The target is an anti-sigma factor antagonist from Ilumatobacter.

Target sequence: MDHQSDPSVDDLSVEADGNRLLVRGEIDAHTAPRLGQALEAIDGDVVLDLSETDFVDSSGLRVLVQHHQAFAARNSSMVIADPSSPVERVFELSSLDDFFDIRHS

Starting nanobody (the binder), numbered sequentially along the chain: EVQLVESGGGLVQAGDSLRLSCTASGRTSNIYAIAWFRQAPGKEREFVSVINWRDGTTDYADSVRGRFSISADSAKNTVYLQMNSLKPEDTAVYYCAVDYVPDDGLSEDEADYQHWGQGTQVTVSS

Predicted structure:
């Protein structure tokens, strides 16, 4: 039972500090469910810190869009904080940079 | 939020044509694709057709290819599904749905669509 032999699982960590989630690594089809589970555990607003996120693909974008809408449906917000340069570029190329609530410090 | 309103459904005879409309309002600037799905009584919802909102490319389920045509009028924020040579097997509630996320193609998976209309009934009698 060694998940380290599955390269798709080991490339994401999600560290919670109250309503803030720090996401490190890559958000893709294999890792996005773990991010989704962490987001589902948050009551109220969330700050999703993507400053150490190296990569996001279309599967990751779908989890982000889905949860943005889920938070809004319960009168809460998902704020994306300080997306890394590669992630911000993906948002821009996807025309999602004005879809999300993005904060830069 | 985006709002989707379908219209144009009805009761027709086999061999007839119908045109469905799906009008989008609200947050339409982020839309990547709009698709039609359908659900017949007692069956799972299935993919029918999709159009890329940004470049106009299209795809179709095999069961409708050659009979159905999807198109868009961006000035009216409306997607059309022209359904020709209708068969009783096309009887279903037809839904339009939005995918905001670009990908390496147009998704046929209903789980990839984030917002849905209420549906319009199409009934084809033999």

All structures and binding effects here come from computation, and none should be taken as an experimental result.

## Candidate 1: Y100V

Problem: The binder's Tyr100, in the CDR3 loop, rests against the target's Val65 and Phe99. Is any binding penalty predicted from Y100V?

Solution: Yes, a large one, so the starting design remains the running best. Val100 touches the target's Leu96 instead, and the binder shifts, losing the hydrogen bonds of its Asn30. Valine may be too small to replace an aromatic ring here.

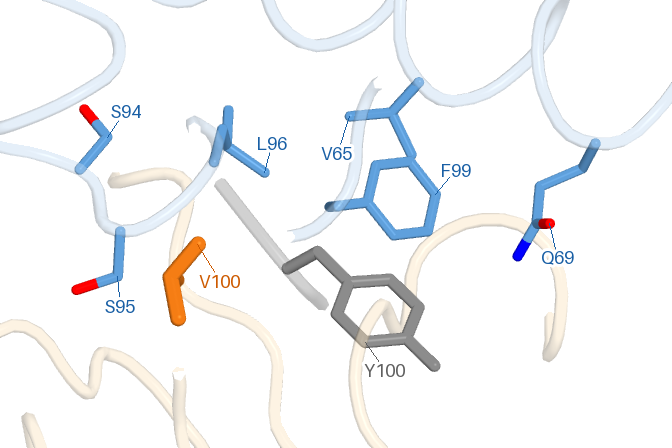
Y100V near the target's Val65, Leu96 and Phe99, with the old side chain gray, the new one orange and target residues blue. Only one of the repeated predictions is pictured each time, with dashes for its possible hydrogen bonds; a bond that most other predictions lack is treated as absent in the text.

## Candidate 2: D99W

Problem: The binder's Asp99, in CDR3, forms a salt bridge with the target's Arg62. Is the D99W variant predicted to outperform the running best?

Solution: No, it underperforms badly and is dropped. The model cannot place it reliably on the target. Tryptophan removes the negative charge facing Arg62, a plausible cause.

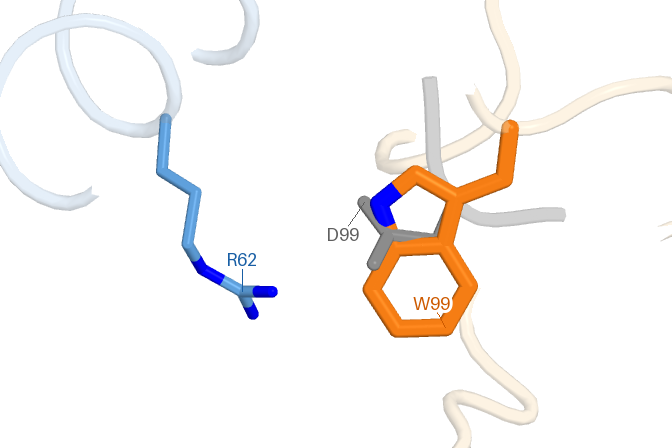
D99W with the target's Arg62.

## Candidate 3: D109N

Problem: The binder's Asp109, in CDR3, has no lasting contact with the target. If D109N were made, would predicted binding suffer?

Solution: No, it would hold steady, and the edit is not kept. Asn109 also stays clear of the target, so this charge seems unimportant in the present pose.

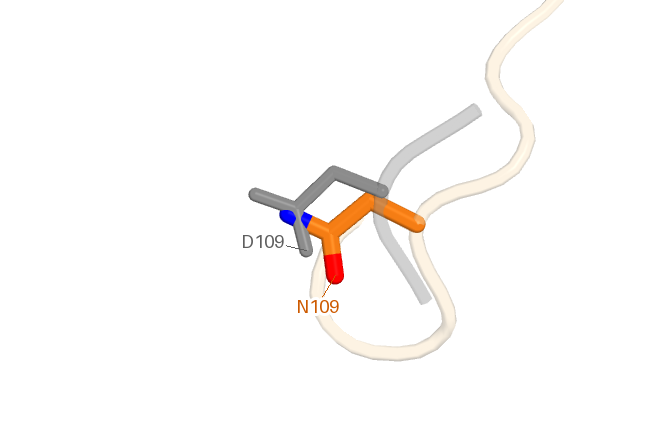
D109N, with no target residue near enough to draw.

## Candidate 4: R27N

Problem: The binder's Arg27, in CDR1, lies against the target's Phe99 and hydrogen-bonds to its backbone. After R27N, is the binder expected to bind more or less avidly?

Solution: Apparently neither, and Arg27 stays. Asn27 makes no persistent contact, and the binder's Asp112 loses its salt bridge to the target's Arg62. These contacts appear dispensable in this pose.

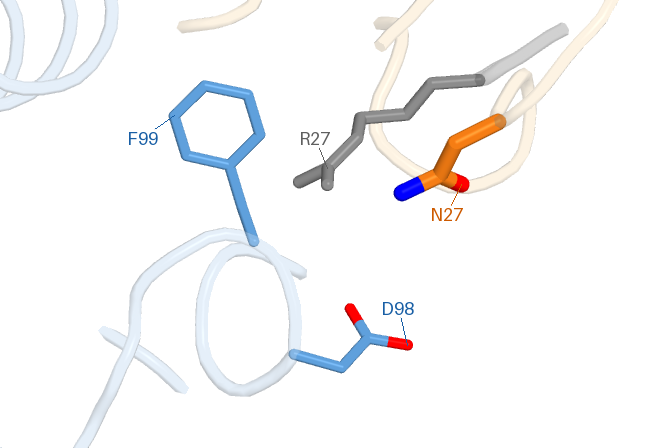
R27N beside the target's Asp98 and Phe99.

## Candidate 5: N30D+V101I

Problem: The binder's Asn30, in CDR1, hydrogen-bonds to the target's Asp98 and Ser95 backbone and touches its Phe99. In CDR3, Val101 nestles against the target's Ser58, Leu61, Arg62 and Val65. Suppose N30D+V101I were present. Would the model predict a poorer binder?

Solution: No, one about as good as before, and neither edit is kept. The pose shifts, Asp30 bonds to Ser95, and Ile101 trades Val65 for the target's Leu96. Gains and losses may cancel, but the two edits cannot be judged separately.

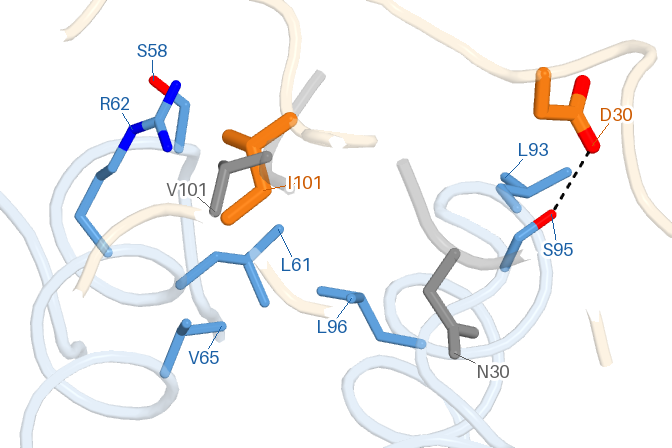
N30D+V101I with the target's Ser58, Leu61, Arg62, Ser95 and Leu96.

## Candidate 6: N30G

Problem: The binder's Asn30 still contacts the target's Ser95, Asp98 and Phe99. Where does the N30G variant stand against the running best in predicted binding?

Solution: Behind it, so Asn30 stays. Gly30 loses hold of the target and the pose shifts. Glycine offers no polar side chain and may also loosen the loop.

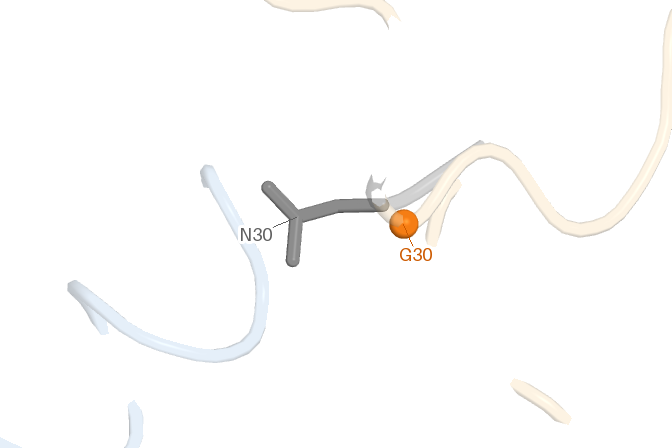
N30G, with the old binder laid onto the new pose and no target residue within drawing range.

## Candidate 7: Y100E+P102F

Problem: In CDR3, the binder's Tyr100 contacts the target's Val65 and Phe99, while Pro102 sits against the target's Ser94. Does Y100E+P102F carry a predicted binding penalty?

Solution: Yes, a heavy one, and the pair is discarded. No trustworthy pose emerges. A charged glutamate could be ill suited to this hydrophobic patch, though this candidate alone cannot assign the blame.

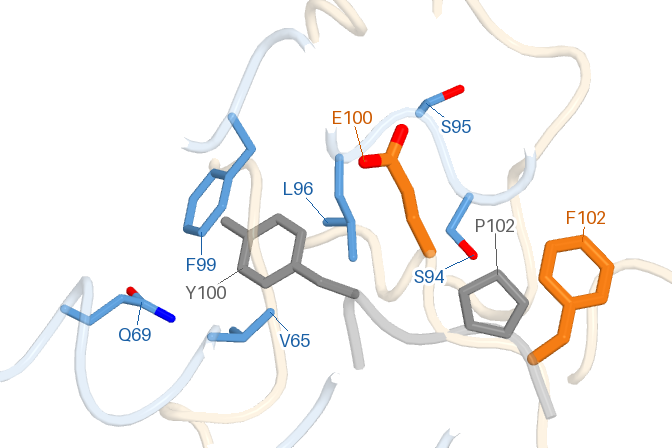
Y100E+P102F near the target's Val65, Ser94 and Phe99.

## Candidate 8: Y100F+P102F

Problem: Again the binder's Tyr100 meets the target's Val65 and Phe99, and its Pro102 meets Ser94. Is the Y100F+P102F variant expected to outperform the running best?

Solution: Yes, and it becomes the new running best. The binder settles differently: Phe100 lies on the target's Ser95, Phe102 only grazes Ser58, and the binder's Arg27 gains a salt bridge to the target's Asp97.

Candidate 7 also carries Phe102, so phenylalanine is clearly favored over glutamate at position 100, perhaps as a large, uncharged ring. Which edit drives the gain over the start remains unresolved.

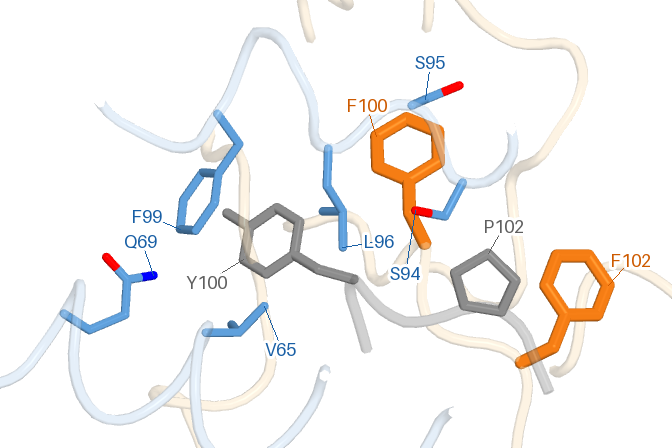
Y100F+P102F near the target's Val65, Ser94, Ser95 and Phe99.

## Candidate 9: D99G

Problem: In the new pose, the binder's Asp99 still pairs with the target's Arg62. Would D99G make modelled binding suffer?

Solution: Yes, severely, and Asp99 stays. The model finds no convincing placement. Since tiny glycine fares as poorly as bulky tryptophan, the missing charge is a likelier cause than crowding.

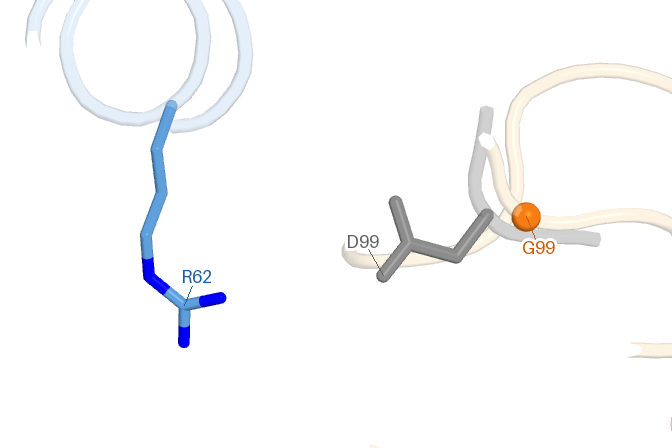
D99G with the target's Arg62.

## Candidate 10: D99L

Problem: The binder's Asp99 and its salt bridge to the target's Arg62 are again at issue. After D99L, is predicted binding more or less avid?

Solution: Far less avid, it seems, and the edit is dropped. The pose is again uncertain. Leucine roughly matches aspartate in shape, which further suggests that the carboxylate is what matters.

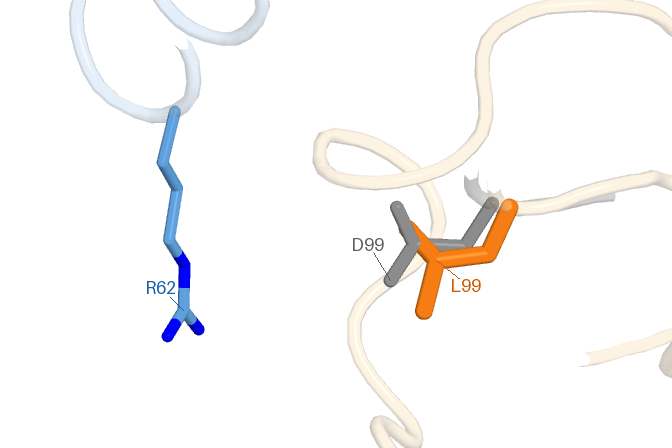
D99L with the target's Arg62.

## Candidate 11: V101I+Q114D

Problem: The binder's Val101 contacts the target's Ser58, Leu61 and Arg62. Its Gln114, also in CDR3, lies across the target's Val65, Leu96 and Phe99. With V101I+Q114D, should we expect a poorer binder?

Solution: Yes, a much poorer one, with no dependable pose, and neither edit is kept. Asp114 would put a charge against three hydrophobic residues, which makes it a suspect. Ile101 may contribute too, since it is untested alone.

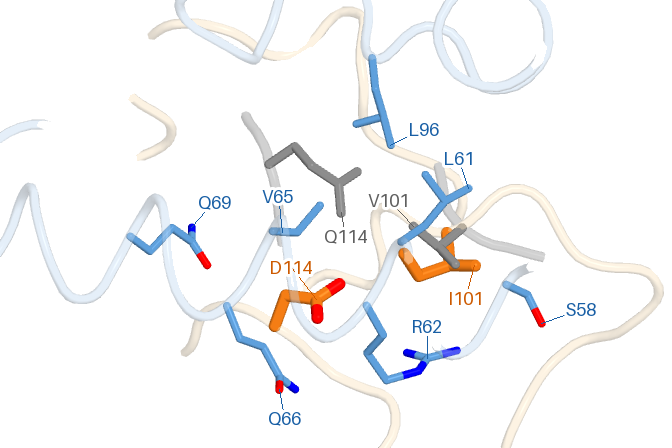
V101I+Q114D with the target's Ser58, Leu61, Arg62, Val65 and Leu96.

## Candidate 12: D112E

Problem: The binder's Asp112, in CDR3, fits against the target's Arg62 and Gln66, hydrogen-bonding to Gln66 and, through a backbone bond, to Arg62. Where does the model place D112E relative to the running best?

Solution: Far behind, so Asp112 stays. Glu112 forms a salt bridge with Arg62 but loses both hydrogen bonds and the packing on Gln66. The charge is unchanged, so the extra length probably spoils a close fit.

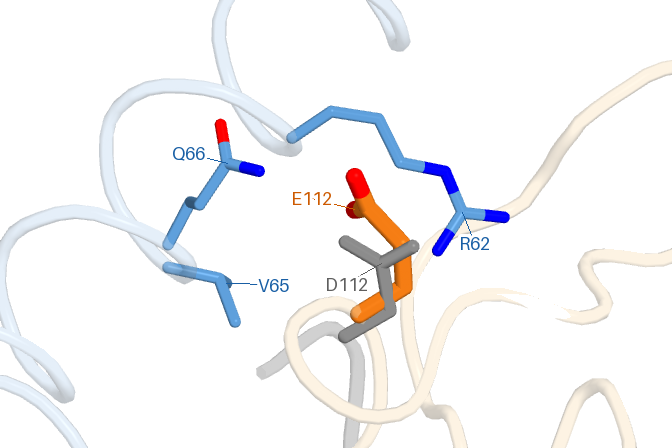
D112E among the target's Arg62, Val65 and Gln66.

## Candidate 13: A111Y

Problem: The binder's Ala111, in CDR3, touches the target's Gln66. Is there any predicted binding penalty from A111Y?

Solution: None; it is a bonus, and this becomes the running best. Tyr111 reaches along the target's helix over Gln66, Gln69 and Ala70, and the binder's Asp109 gains a hydrogen bond to Gln66. The ring likely covers surface that alanine leaves exposed.

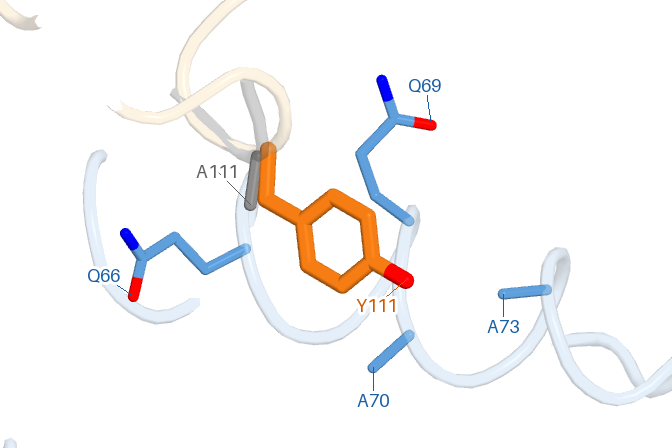
A111Y along the target's Gln66, Gln69, Ala70 and Ala73.

## Candidate 14: R27H

Problem: The binder's Arg27 now forms salt bridges with the target's Asp97 and Asp98, leans on Ser95 and hydrogen-bonds to the Glu92 backbone. Does the R27H variant beat the running best in predicted binding?

Solution: No, it falls far short, and Arg27 stays. His27 holds none of these contacts, probably because it is shorter and mostly uncharged. Replacing Arg27 made little difference in the starting pose, where it had no salt bridges to lose.

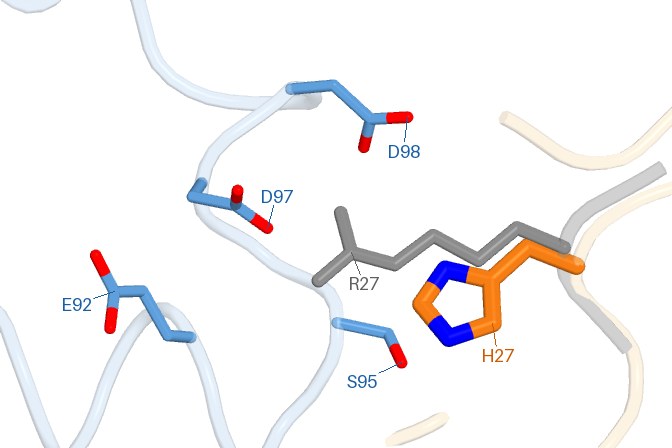
R27H near the target's Glu92, Ser95, Asp97 and Asp98.

## Candidate 15: Y113F

Problem: The binder's Tyr113, in CDR3, makes a backbone hydrogen bond to the target's Gln69. If Y113F were made, would computed binding suffer?

Solution: Yes, greatly, and the edit is dropped. Phe113 only brushes Gln69. Removing a hydroxyl need not break a backbone bond, so the contacts leave this large loss poorly explained. The hydroxyl may help shape the loop.

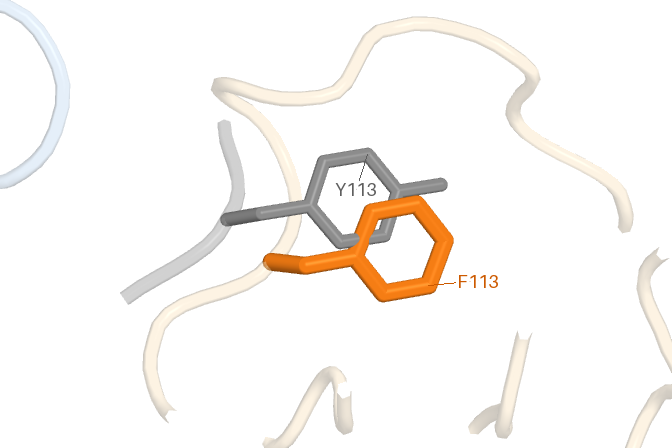
Y113F, with no target residue close enough to show.

## Candidate 16: D109N

Problem: The binder's Asp109 now hydrogen-bonds to the target's Gln66. After D109N on this background, does the model have the binder binding more or less avidly?

Solution: More avidly, it seems, making this the running best. Asn109 scarcely reaches Gln66, so the contacts do not explain the gain. The same edit made no clear difference in candidate 3, a reminder that an edit's effect depends on the surrounding design.

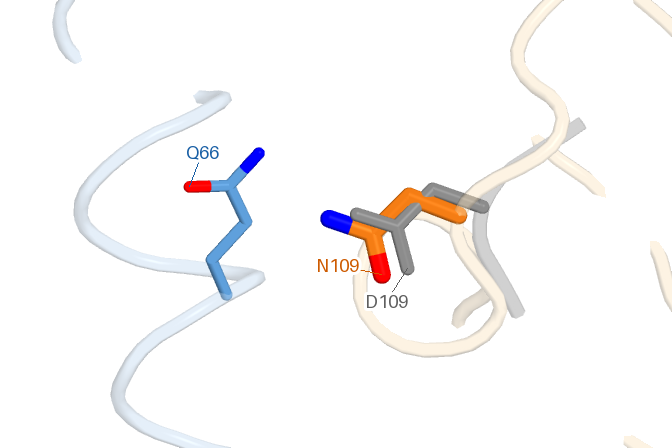
D109N beside the target's Gln66.

## Candidate 17: N30S

Problem: The binder's Asn30 now hydrogen-bonds to the target's Ser95 and Leu93 backbone. Suppose N30S were present. Would predicted binding be poorer?

Solution: Yes, and Asn30 stays. Ser30 keeps both bonds, although the binder's framework residue Glu1 stops packing against the target's Asp98. The cause is unclear; serine, like glycine, may be too small to position this region well.

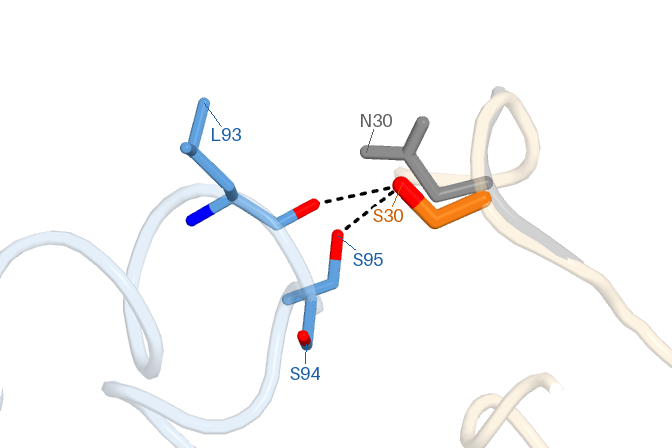
N30S near the target's Leu93, Ser94 and Ser95.

## Candidate 18: R27Y

Problem: The binder's Arg27 retains its contacts with the target's Glu92, Ser95, Asp97 and Asp98. Where does R27Y stand against the running best in modelled binding?

Solution: Far behind, and it is not kept. Tyr27 makes no stable contact, and the binder's Glu1 and Asn30 also lose contacts. Extra packing by its Val101 and Phe102 does not compensate. As with histidine, the lost positive charge is the likely reason.

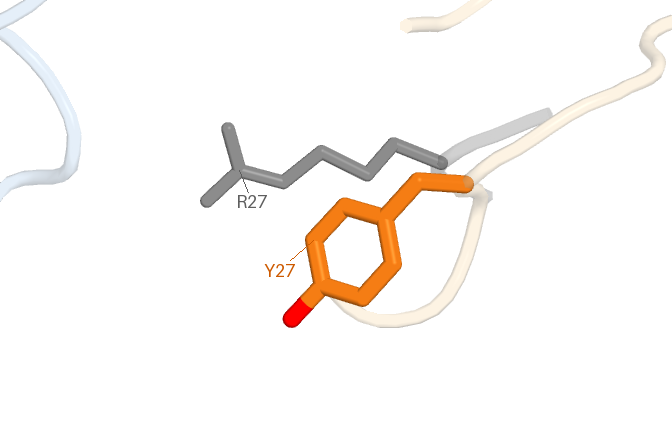
R27Y, with the old binder laid onto the new pose and no target residue near enough to draw.

## The final design

The overall best is candidate 16, which carries Y100F+P102F+D109N+A111Y. It is predicted to bind far better than the start, with a confidently modelled interface.

Final sequence: EVQLVESGGGLVQAGDSLRLSCTASGRTSNIYAIAWFRQAPGKEREFVSVINWRDGTTDYADSVRGRFSISADSAKNTVYLQMNSLKPEDTAVYYCAVDFVFDDGLSENEYDYQHWGQGTQVTVSS

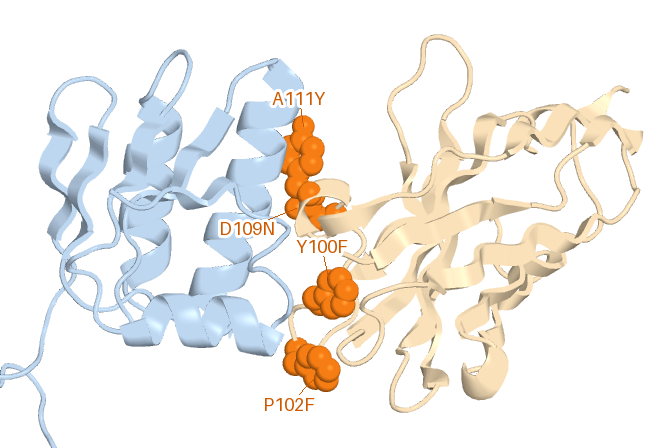
The whole final complex, with the target pale blue, the binder pale orange and side chains that differ from the start as orange spheres.

## What this target wants

The predictions favor acidic side chains around the target's Arg62, which pairs with the binder's Asp99, Asp103 and Asp112. Position 99 appears to need its charge, and position 112 the short reach of aspartate. At the target's Asp97 and Asp98, they favor a long, positive partner, the binder's Arg27, with Asn30 bonding nearby.

Elsewhere, they favor uncharged packing. The binder's Val101 fits against the target's Ser58, Leu61 and Arg62, its Gln114 covers Val65, Leu96 and Phe99, and its Tyr111 lies along Gln66, Gln69 and Ala70. Phenylalanines at binder positions 100 and 102 are favored as a pair, as are tyrosine at 113 and, in the final setting, asparagine at 109.

The predictions argue against shrinking binder positions 30 or 100, neutralizing 99, lengthening 112, or replacing Arg27 once its salt bridges form. Acidic residues at 100 and 114 also look unfavorable, though each appears only alongside another edit.